# Antibody Fv variants against a DUF1540 domain-containing protein

The target, a DUF1540 domain-containing protein: MSNVMCGATNCSYNQGHVCCANTIKVGGKAATSEESTCCASFLNRAVYSNLAEYTSMRGTSKEILCNVATCNYNSADHCSLDEIEVGGSSQTSFYTETDCLSFDKLS

The starting Fv, numbered sequentially along each chain: VH: QVQLVQSGAEVKKPGASVKVSCKASGYTFTSYVNHWVRQAPGQGLEWMGYIAPYNGYTKYNEKFKGKATMTSDTSASTAYMELSSLRSDDTAVYYCARLDYDYYRTPAYWGQGTTVTVSS VL: DIVMTQSPSTLSASVGDRVTITCKASQSIRKFLAWYQQKPGKAPKLLISDASTLQSGVPSRFSGSGSGTEFTLTISSLQPDDFATYFCQQSKYYPFTFGQGTKLEIK

Backbone model:
Amino acid sequence: MSNVMCGATNCSYNQGHVCCANTIKVGGKAATSEESTCCASFLNRAVYSNLAEYTSMRGTSKEILCNVATCNYNSADHCSLDEIEVGGSSQTSFYTETDCLSFDKLS
Amino acid sequence: QVQLVQSGAEVKKPGASVKVSCKASGYTFTSYVNHWVRQAPGQGLEWMGYIAPYNGYTKYNEKFKGKATMTSDTSASTAYMELSSLRSDDTAVYYCARLDYDYYRTPAYWGQGTTVTVSS
Amino acid sequence: DIVMTQSPSTLSASVGDRVTITCKASQSIRKFLAWYQQKPGKAPKLLISDASTLQSGVPSRFSGSGSGTEFTLTISSLQPDDFATYFCQQSKYYPFTFGQGTKLEIK
Repeated sequence: MSNVMCGATNCSYNQGHVCCANTIKVGGKAATSEESTCCASFLNRAVYSNLAEYTSMRGTSKEILCNVATCNYNSADHCSLDEIEVGGSSQTSFYTETDCLSFDKLS
Repeated sequence: QVQLVQSGAEVKKPGASVKVSCKASGYTFTSYVNHWVRQAPGQGLEWMGYIAPYNGYTKYNEKFKGKATMTSDTSASTAYMELSSLRSDDTAVYYCARLDYDYYRTPAYWGQGTTVTVSS
Repeated sequence: DIVMTQSPSTLSASVGDRVTITCKASQSIRKFLAWYQQKPGKAPKLLISDASTLQSGVPSRFSGSGSGTEFTLTISSLQPDDFATYFCQQSKYYPFTFGQGTKLEIK
């Protein structure tokens, strides 16, 4: 089970800077830097309400799917890290304004 | 208003332990990450780690793994840091801090500090 | 660990002066840089986050700039209340690290 810390406090899945989504999808297939990655699972809380409490009540197993082929930690379209961090803020309004802060480019 | 009130100064012998408390008020405790930072006499600031009270997740500076244990009691809105096997070089002021609203990695609101003195 | 190097270590200045403090990171930290003010016997006070975002309640004479490896804190017109020690902090890589500090003294 992987832990996800997240700065996008206005995401429907964010609770206390912890991501409560059961499955997290990281995008940016050909990214050369973390700024070109994103959290495709971002949902604006103002539009989709608070979903974090609902998922927390259902359990906590997390799966991190990742299509970023250029990342050292991508293994068969899954993240091999036990922990990741997602960038964003309370001003994040769209998924492209997030990024994977754990991205490490394949050399 | 955001307020972090820490427990009082402690004087300890080498080999003892100490538990510093940090009582939060003026905000929802489980919505914000809590940091611990120390400042040894005449020295700069050292980040020790943080705890996310919502799920108890901790991140430690490797330097302090095995020395420091961070916990929280959500019903009391209180963060704790325990220092074990104290040595004289653990003498410092220990601060708790709450993050900036938009940025969980930046300590923004600080407690008053707790002086821990370790002497024989 | 990311080494944060501040210059100068000590700065003497008069009220009304424009002062600049520099912070250099040993590798790129993007914009993940904060500035703090600390007076004797007091906890640090956050002035600036994200390299340039001024915190609420901080006077507009304070400003920050930079990204990557080099950052500056500027006080446009020094006031008596500004004599203190200033620290930068990076929050891109664990462990988060602080600069050694710059003591700003009255001339």

All structures here are computed rather than measured, and so is every verdict on whether a replacement strengthens, weakens or maintains binding.

## Heavy Y54F

Heavy Y54F is predicted to leave binding about the same, so the starting Fv remains the current lead. Either ring at this CDR-H2 position rests against target Q15, V18 and C20. Phenylalanine lacks only the hydroxyl, which suggests that the ring does the useful work here.

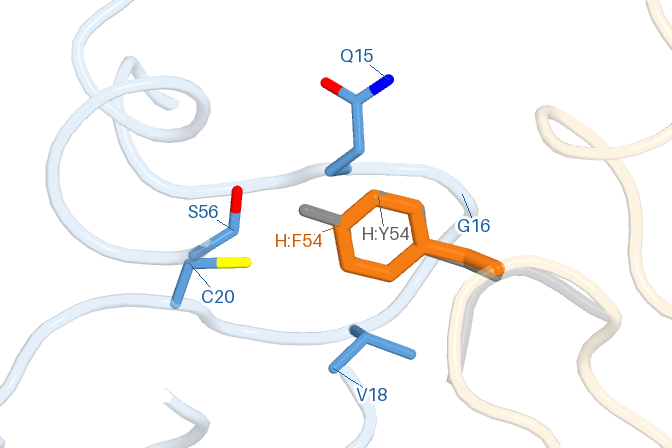
Heavy Y54F beside target Q15, V18 and C20, with the old side chain gray, the new one orange and target residues blue. Throughout, dashed lines are the polar contacts of just the one model drawn; the text goes by what most predictions agree on, which may be fewer bonds.

## Heavy Y57A + Y101W + Y104A

Heavy Y57A + Y101W + Y104A is predicted to diminish binding sharply. In the current lead, heavy Y57 covers target N3 and M5 and hydrogen-bonds to E83. In CDR-H3, heavy Y101 touches target S90, while heavy Y104 lies across target M5, C6, G7 and H17 and hydrogen-bonds to E85.

The candidate cannot be placed reliably on the target. Losing the rings and hydroxyls to alanine is a plausible cause, though the bulkier tryptophan may contribute.

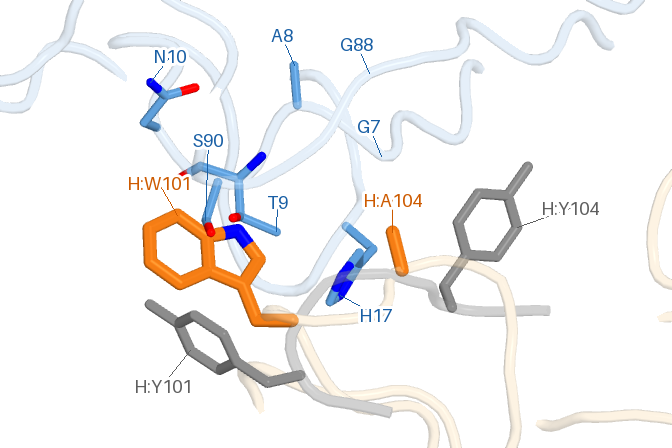
Heavy Y101W and Y104A, overlaid on the current lead's pose, near target G7, T9, H17 and S90.

## Heavy V33L + Y54W

With heavy V33L + Y54W, predicted binding diminishes greatly. Heavy V33 in CDR-H1 only grazes target M5, G16 and H17, close to the patch under heavy Y54. Both replacements add bulk, so crowding is possible, but there is no dependable model of the complex to check this against.

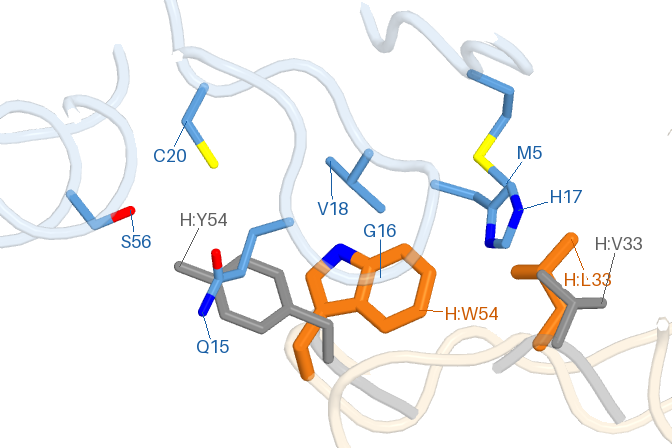
Heavy V33L and Y54W, superimposed on the current lead's pose, with target M5, Q15, H17 and V18.

## Heavy Y54V + L99F + light R30L

Heavy Y54V + L99F + light R30L is predicted to diminish binding severely. Valine removes the ring over target V18, and phenylalanine enlarges the CDR-H3 side chain that meets target H17. Leucine cannot form the salt bridges that light R30, in CDR-L1, makes with target D99 and the helical E34 and E35. The new binding geometry is uncertain, and any of these changes could be responsible.

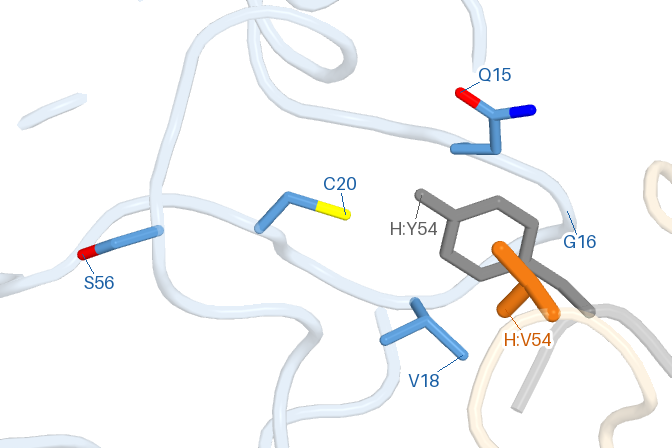
Heavy Y54V with target Q15, V18 and C20.

## Heavy Y50G + Y57D + D102N

Predicted binding diminishes with heavy Y50G + Y57D + D102N, and no clear docking arrangement emerges. Both lost tyrosines ordinarily lean on target M5, and the new aspartate would put a negative charge near target E83, probably an unfavorable pairing. Heavy D102 hydrogen-bonds to the side chain and backbone of target S90, and asparagine would offer different bonding groups there.

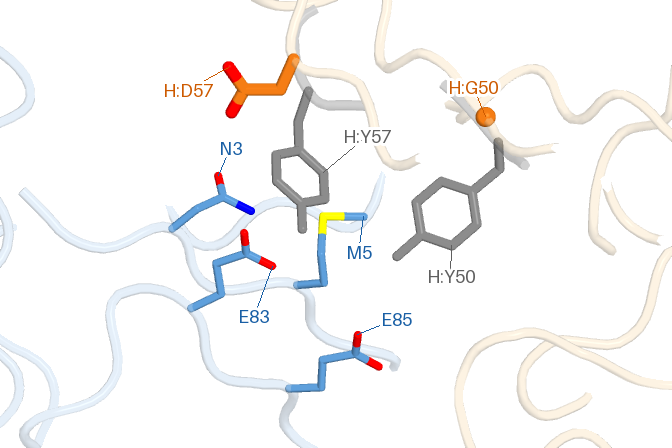
Heavy Y50G and Y57D, laid onto the current lead's pose, beside target N3, M5, E83 and E85.

## Heavy Y32F + Y54R + light Y94F

Heavy Y32F + Y54R + light Y94F is predicted to diminish binding by a wide margin. Heavy Y32 only brushes target H17, so the other replacements are likelier causes. Arginine puts a flexible, charged group where a ring covers target V18 and C20, and light F94 lacks the hydroxyl that bonds to target E85. Without a trustworthy structure, their effects remain conjecture.

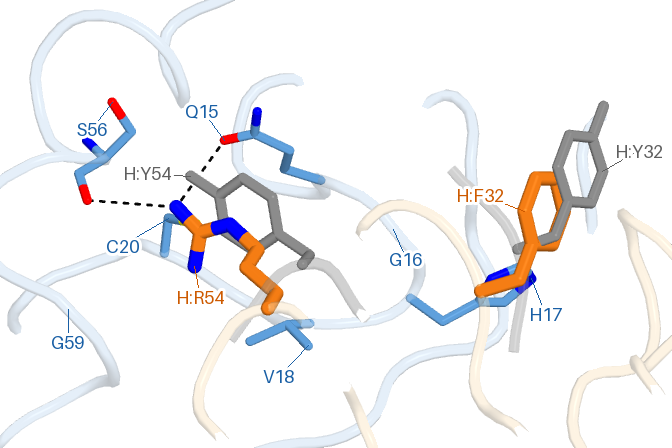
Heavy Y32F and Y54R near target Q15, H17, V18 and C20.

## Heavy Y57K + D102S + light R30N

Combining heavy Y57K + D102S + light R30N is predicted to diminish binding steeply. Lysine might complement target E83, but it gives up the ring over target N3 and M5. Serine shortens the reach toward target S90, and asparagine removes the charge facing target E34, E35 and D99. These costs are inferred from the current lead, because the candidate's own placement is unresolved.

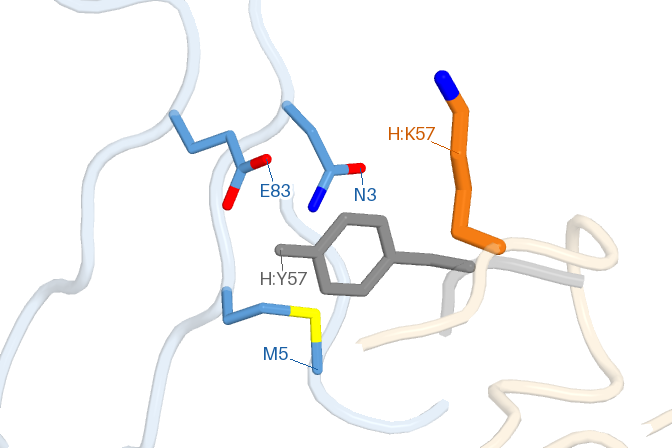
Heavy Y57K, overlaid on the current lead's pose, with target N3, M5 and E83.

## Light K92S + Y94A

Light K92S + Y94A is predicted to diminish binding greatly, leaving the starting Fv as the current lead. In CDR-L3, light K92 forms a salt bridge with target E34, while light Y94 rests against target E85 and hydrogen-bonds to it. The modelled complex is unreliable, but such short side chains presumably cannot maintain those interactions.

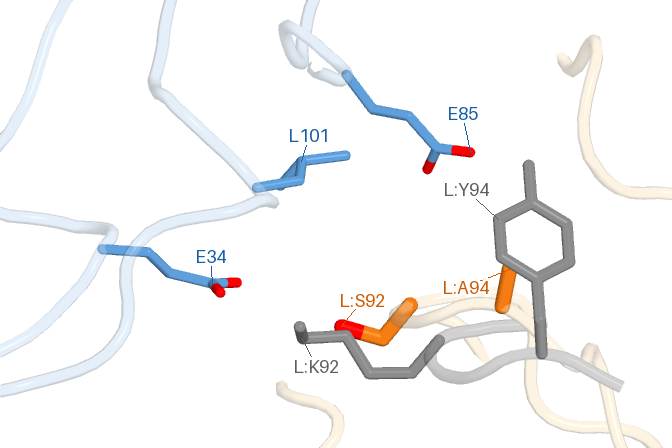
Light K92S and Y94A beside target E34, E85 and L101.

## Heavy S31D + light F32Y + K92R

Heavy S31D + light F32Y + K92R is predicted to boost binding, and this candidate becomes the current lead. Where heavy S31 merely skims target G16 and H17, aspartate hydrogen-bonds to target Q15. Light Y32 keeps its predecessor's contact with target L101. Light R92 preserves the salt bridge to target E34 and also lies against L101, hydrogen-bonding to its backbone. Elsewhere, heavy Y54 gains packing and a backbone hydrogen bond with target R58.

Arginine's broad guanidinium group seems well suited to engaging an acid and a backbone together, although no single replacement can take the credit.

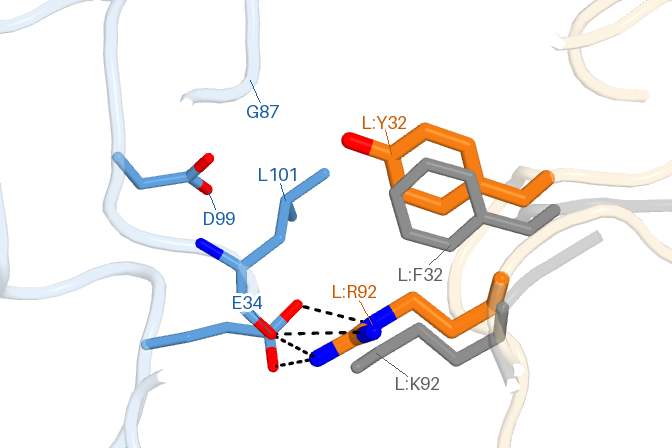
Light F32Y and K92R with target E34, D99 and L101.

## Heavy Y54F + Y103S

Heavy Y54F + Y103S is predicted to boost binding, and both replacements carry forward. Heavy F54 retains the contacts with target Q15, V18, C20 and R58, including the backbone hydrogen bond. Heavy Y103 has no consistent target contact, and serine there only grazes target H17.

The earlier neutral result for heavy Y54F points toward the serine, but that comparison uses a different background. The contacts themselves do not explain the gain.

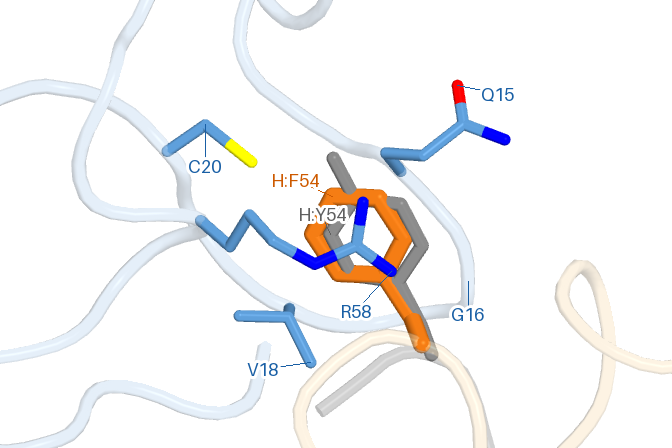
Heavy Y54F among target Q15, V18, C20 and R58.

## Heavy Y50L + F54R + N55D

Predicted binding diminishes drastically with heavy Y50L + F54R + N55D, and the Fv finds no convincing position. In the current lead, heavy Y50 is only lightly engaged with target M5 and E85. Heavy N55, however, touches target V18 and hydrogen-bonds to target N3 and the R58 backbone. Aspartate lacks asparagine's side-chain donor, so it may disrupt that network just as arginine removes the neighboring ring.

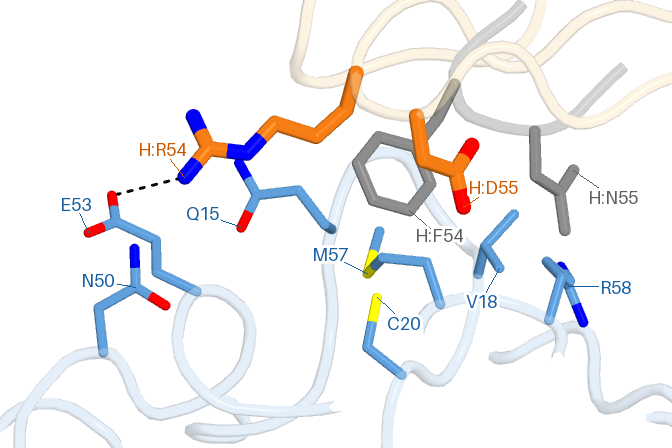
Heavy F54R and N55D near target Q15, V18, C20 and R58.

## Heavy L99G

Heavy L99G is predicted to boost binding and joins the current lead. Leucine sits against target H17, whereas glycine makes no lasting target contact. Heavy A52 now meets target M5, while heavy V33 loses its packing with target H17 and heavy Y104 its packing with target E85.

This replacement is isolated, so the gain belongs to it, yet the contacts offer no obvious reason. Extra room near target H17 or a more flexible CDR-H3 backbone might let the loops settle better.

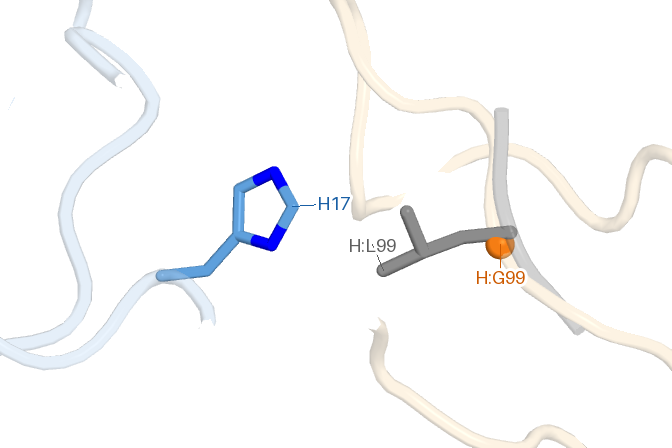
Heavy L99G next to target H17.

## Heavy F54Y + Y101D + light Y94F

Heavy F54Y + Y101D + light Y94F is predicted to diminish binding and is set aside. Heavy Y101 lies against target T9, H17 and S90, with a backbone hydrogen bond to H17, and aspartate keeps none of this. Heavy Y54 loses touch with target R58, as does heavy D102 with target S89. Light F94 still touches target E85 but cannot hydrogen-bond to it.

Target E85 gains a hydrogen bond from heavy Y50 and packing from heavy Y104, apparently too little to compensate.

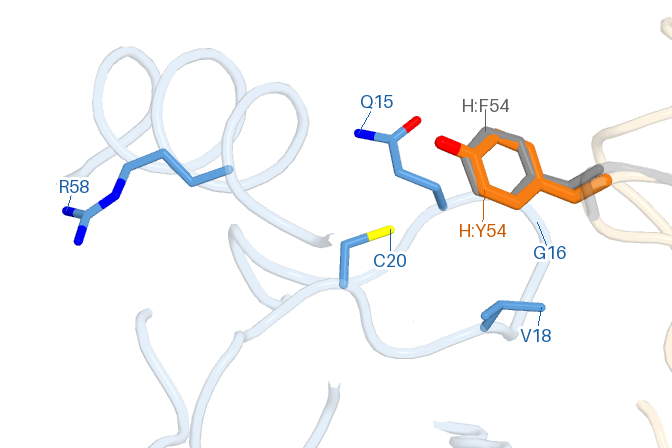
Heavy F54Y with target Q15, V18, C20 and R58.

## Heavy Y32T + F54H

With heavy Y32T + F54H, binding is predicted to diminish, so the current lead stands. Threonine turns a glancing contact with target H17 into a hydrogen bond. The smaller, more polar heavy H54 keeps target Q15 and V18 but loses C20 and R58. Heavy N55 also lets go of target R58, and heavy Y101 of target S90. Those losses seem to outweigh the new bond.

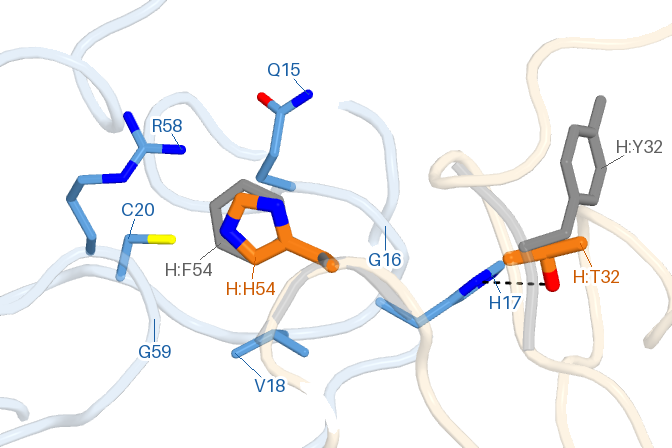
Heavy Y32T and F54H beside target Q15, H17, V18, C20 and R58.

## Heavy Y32N + A52L + Y101M

Heavy Y32N + A52L + Y101M is predicted to diminish binding and is not kept. Heavy N32 sits against target H17, and heavy L52 reaches target V18 as well as M5. Heavy M101 keeps the backbone hydrogen bond to target H17 but loses tyrosine's packing against T9, H17 and S90. The bond from heavy D31 to target Q15 disappears too, along with the contact between heavy N55 and target V18. Methionine may be a poor substitute for a flat ring, though its effect is not isolated.

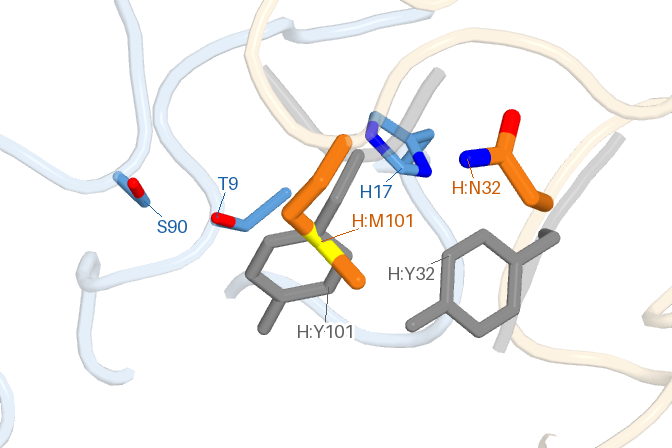
Heavy Y32N and Y101M with target T9, H17 and S90.

## What this target wants from a binder

The best design carries heavy S31D + Y54F + L99G + Y103S and light F32Y + K92R. It is predicted to bind far better than the start, and its interface is modelled with confidence.

Its sequence: VH: QVQLVQSGAEVKKPGASVKVSCKASGYTFTDYVNHWVRQAPGQGLEWMGYIAPFNGYTKYNEKFKGKATMTSDTSASTAYMELSSLRSDDTAVYYCARGDYDSYRTPAYWGQGTTVTVSS VL: DIVMTQSPSTLSASVGDRVTITCKASQSIRKYLAWYQQKPGKAPKLLISDASTLQSGVPSRFSGSGSGTEFTLTISSLQPDDFATYFCQQSRYYPFTFGQGTKLEIK

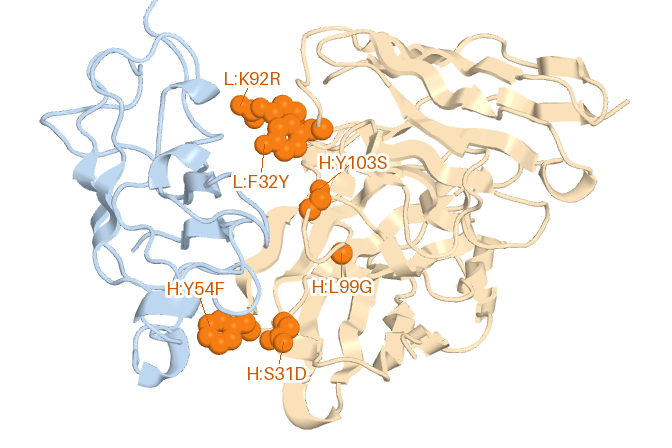
The final complex, with the target pale blue, the binder pale orange and side chains that differ from the start as orange spheres.

The predictions favor aromatic coverage: heavy Y50, Y57 and Y104 around target M5, heavy F54 over target V18 and C20, and heavy Y101 against target T9 and H17. Tyrosine also serves at heavy 54 in the starting background.

They also favor positive charges and hydroxyls facing the target's acids. Light R30 and R92 share target E34, with light R30 also reaching target E35 and D99. Heavy Y57 and K59 engage target E83, while heavy Y104, heavy R105 and light Y94 surround target E85. Short polar side chains add hydrogen bonds, from heavy D31 to target Q15, heavy N55 to target N3 and R58, and heavy D102 to target S90.

Small residues are favored at heavy 99 and, less certainly, heavy 103. The changes to avoid are stripping away the contacting rings, neutralizing light 30 or 92, and putting anything tried other than phenylalanine or tyrosine at heavy 54. These cautions come from combined replacements, so the predicted cost of each alone remains uncertain.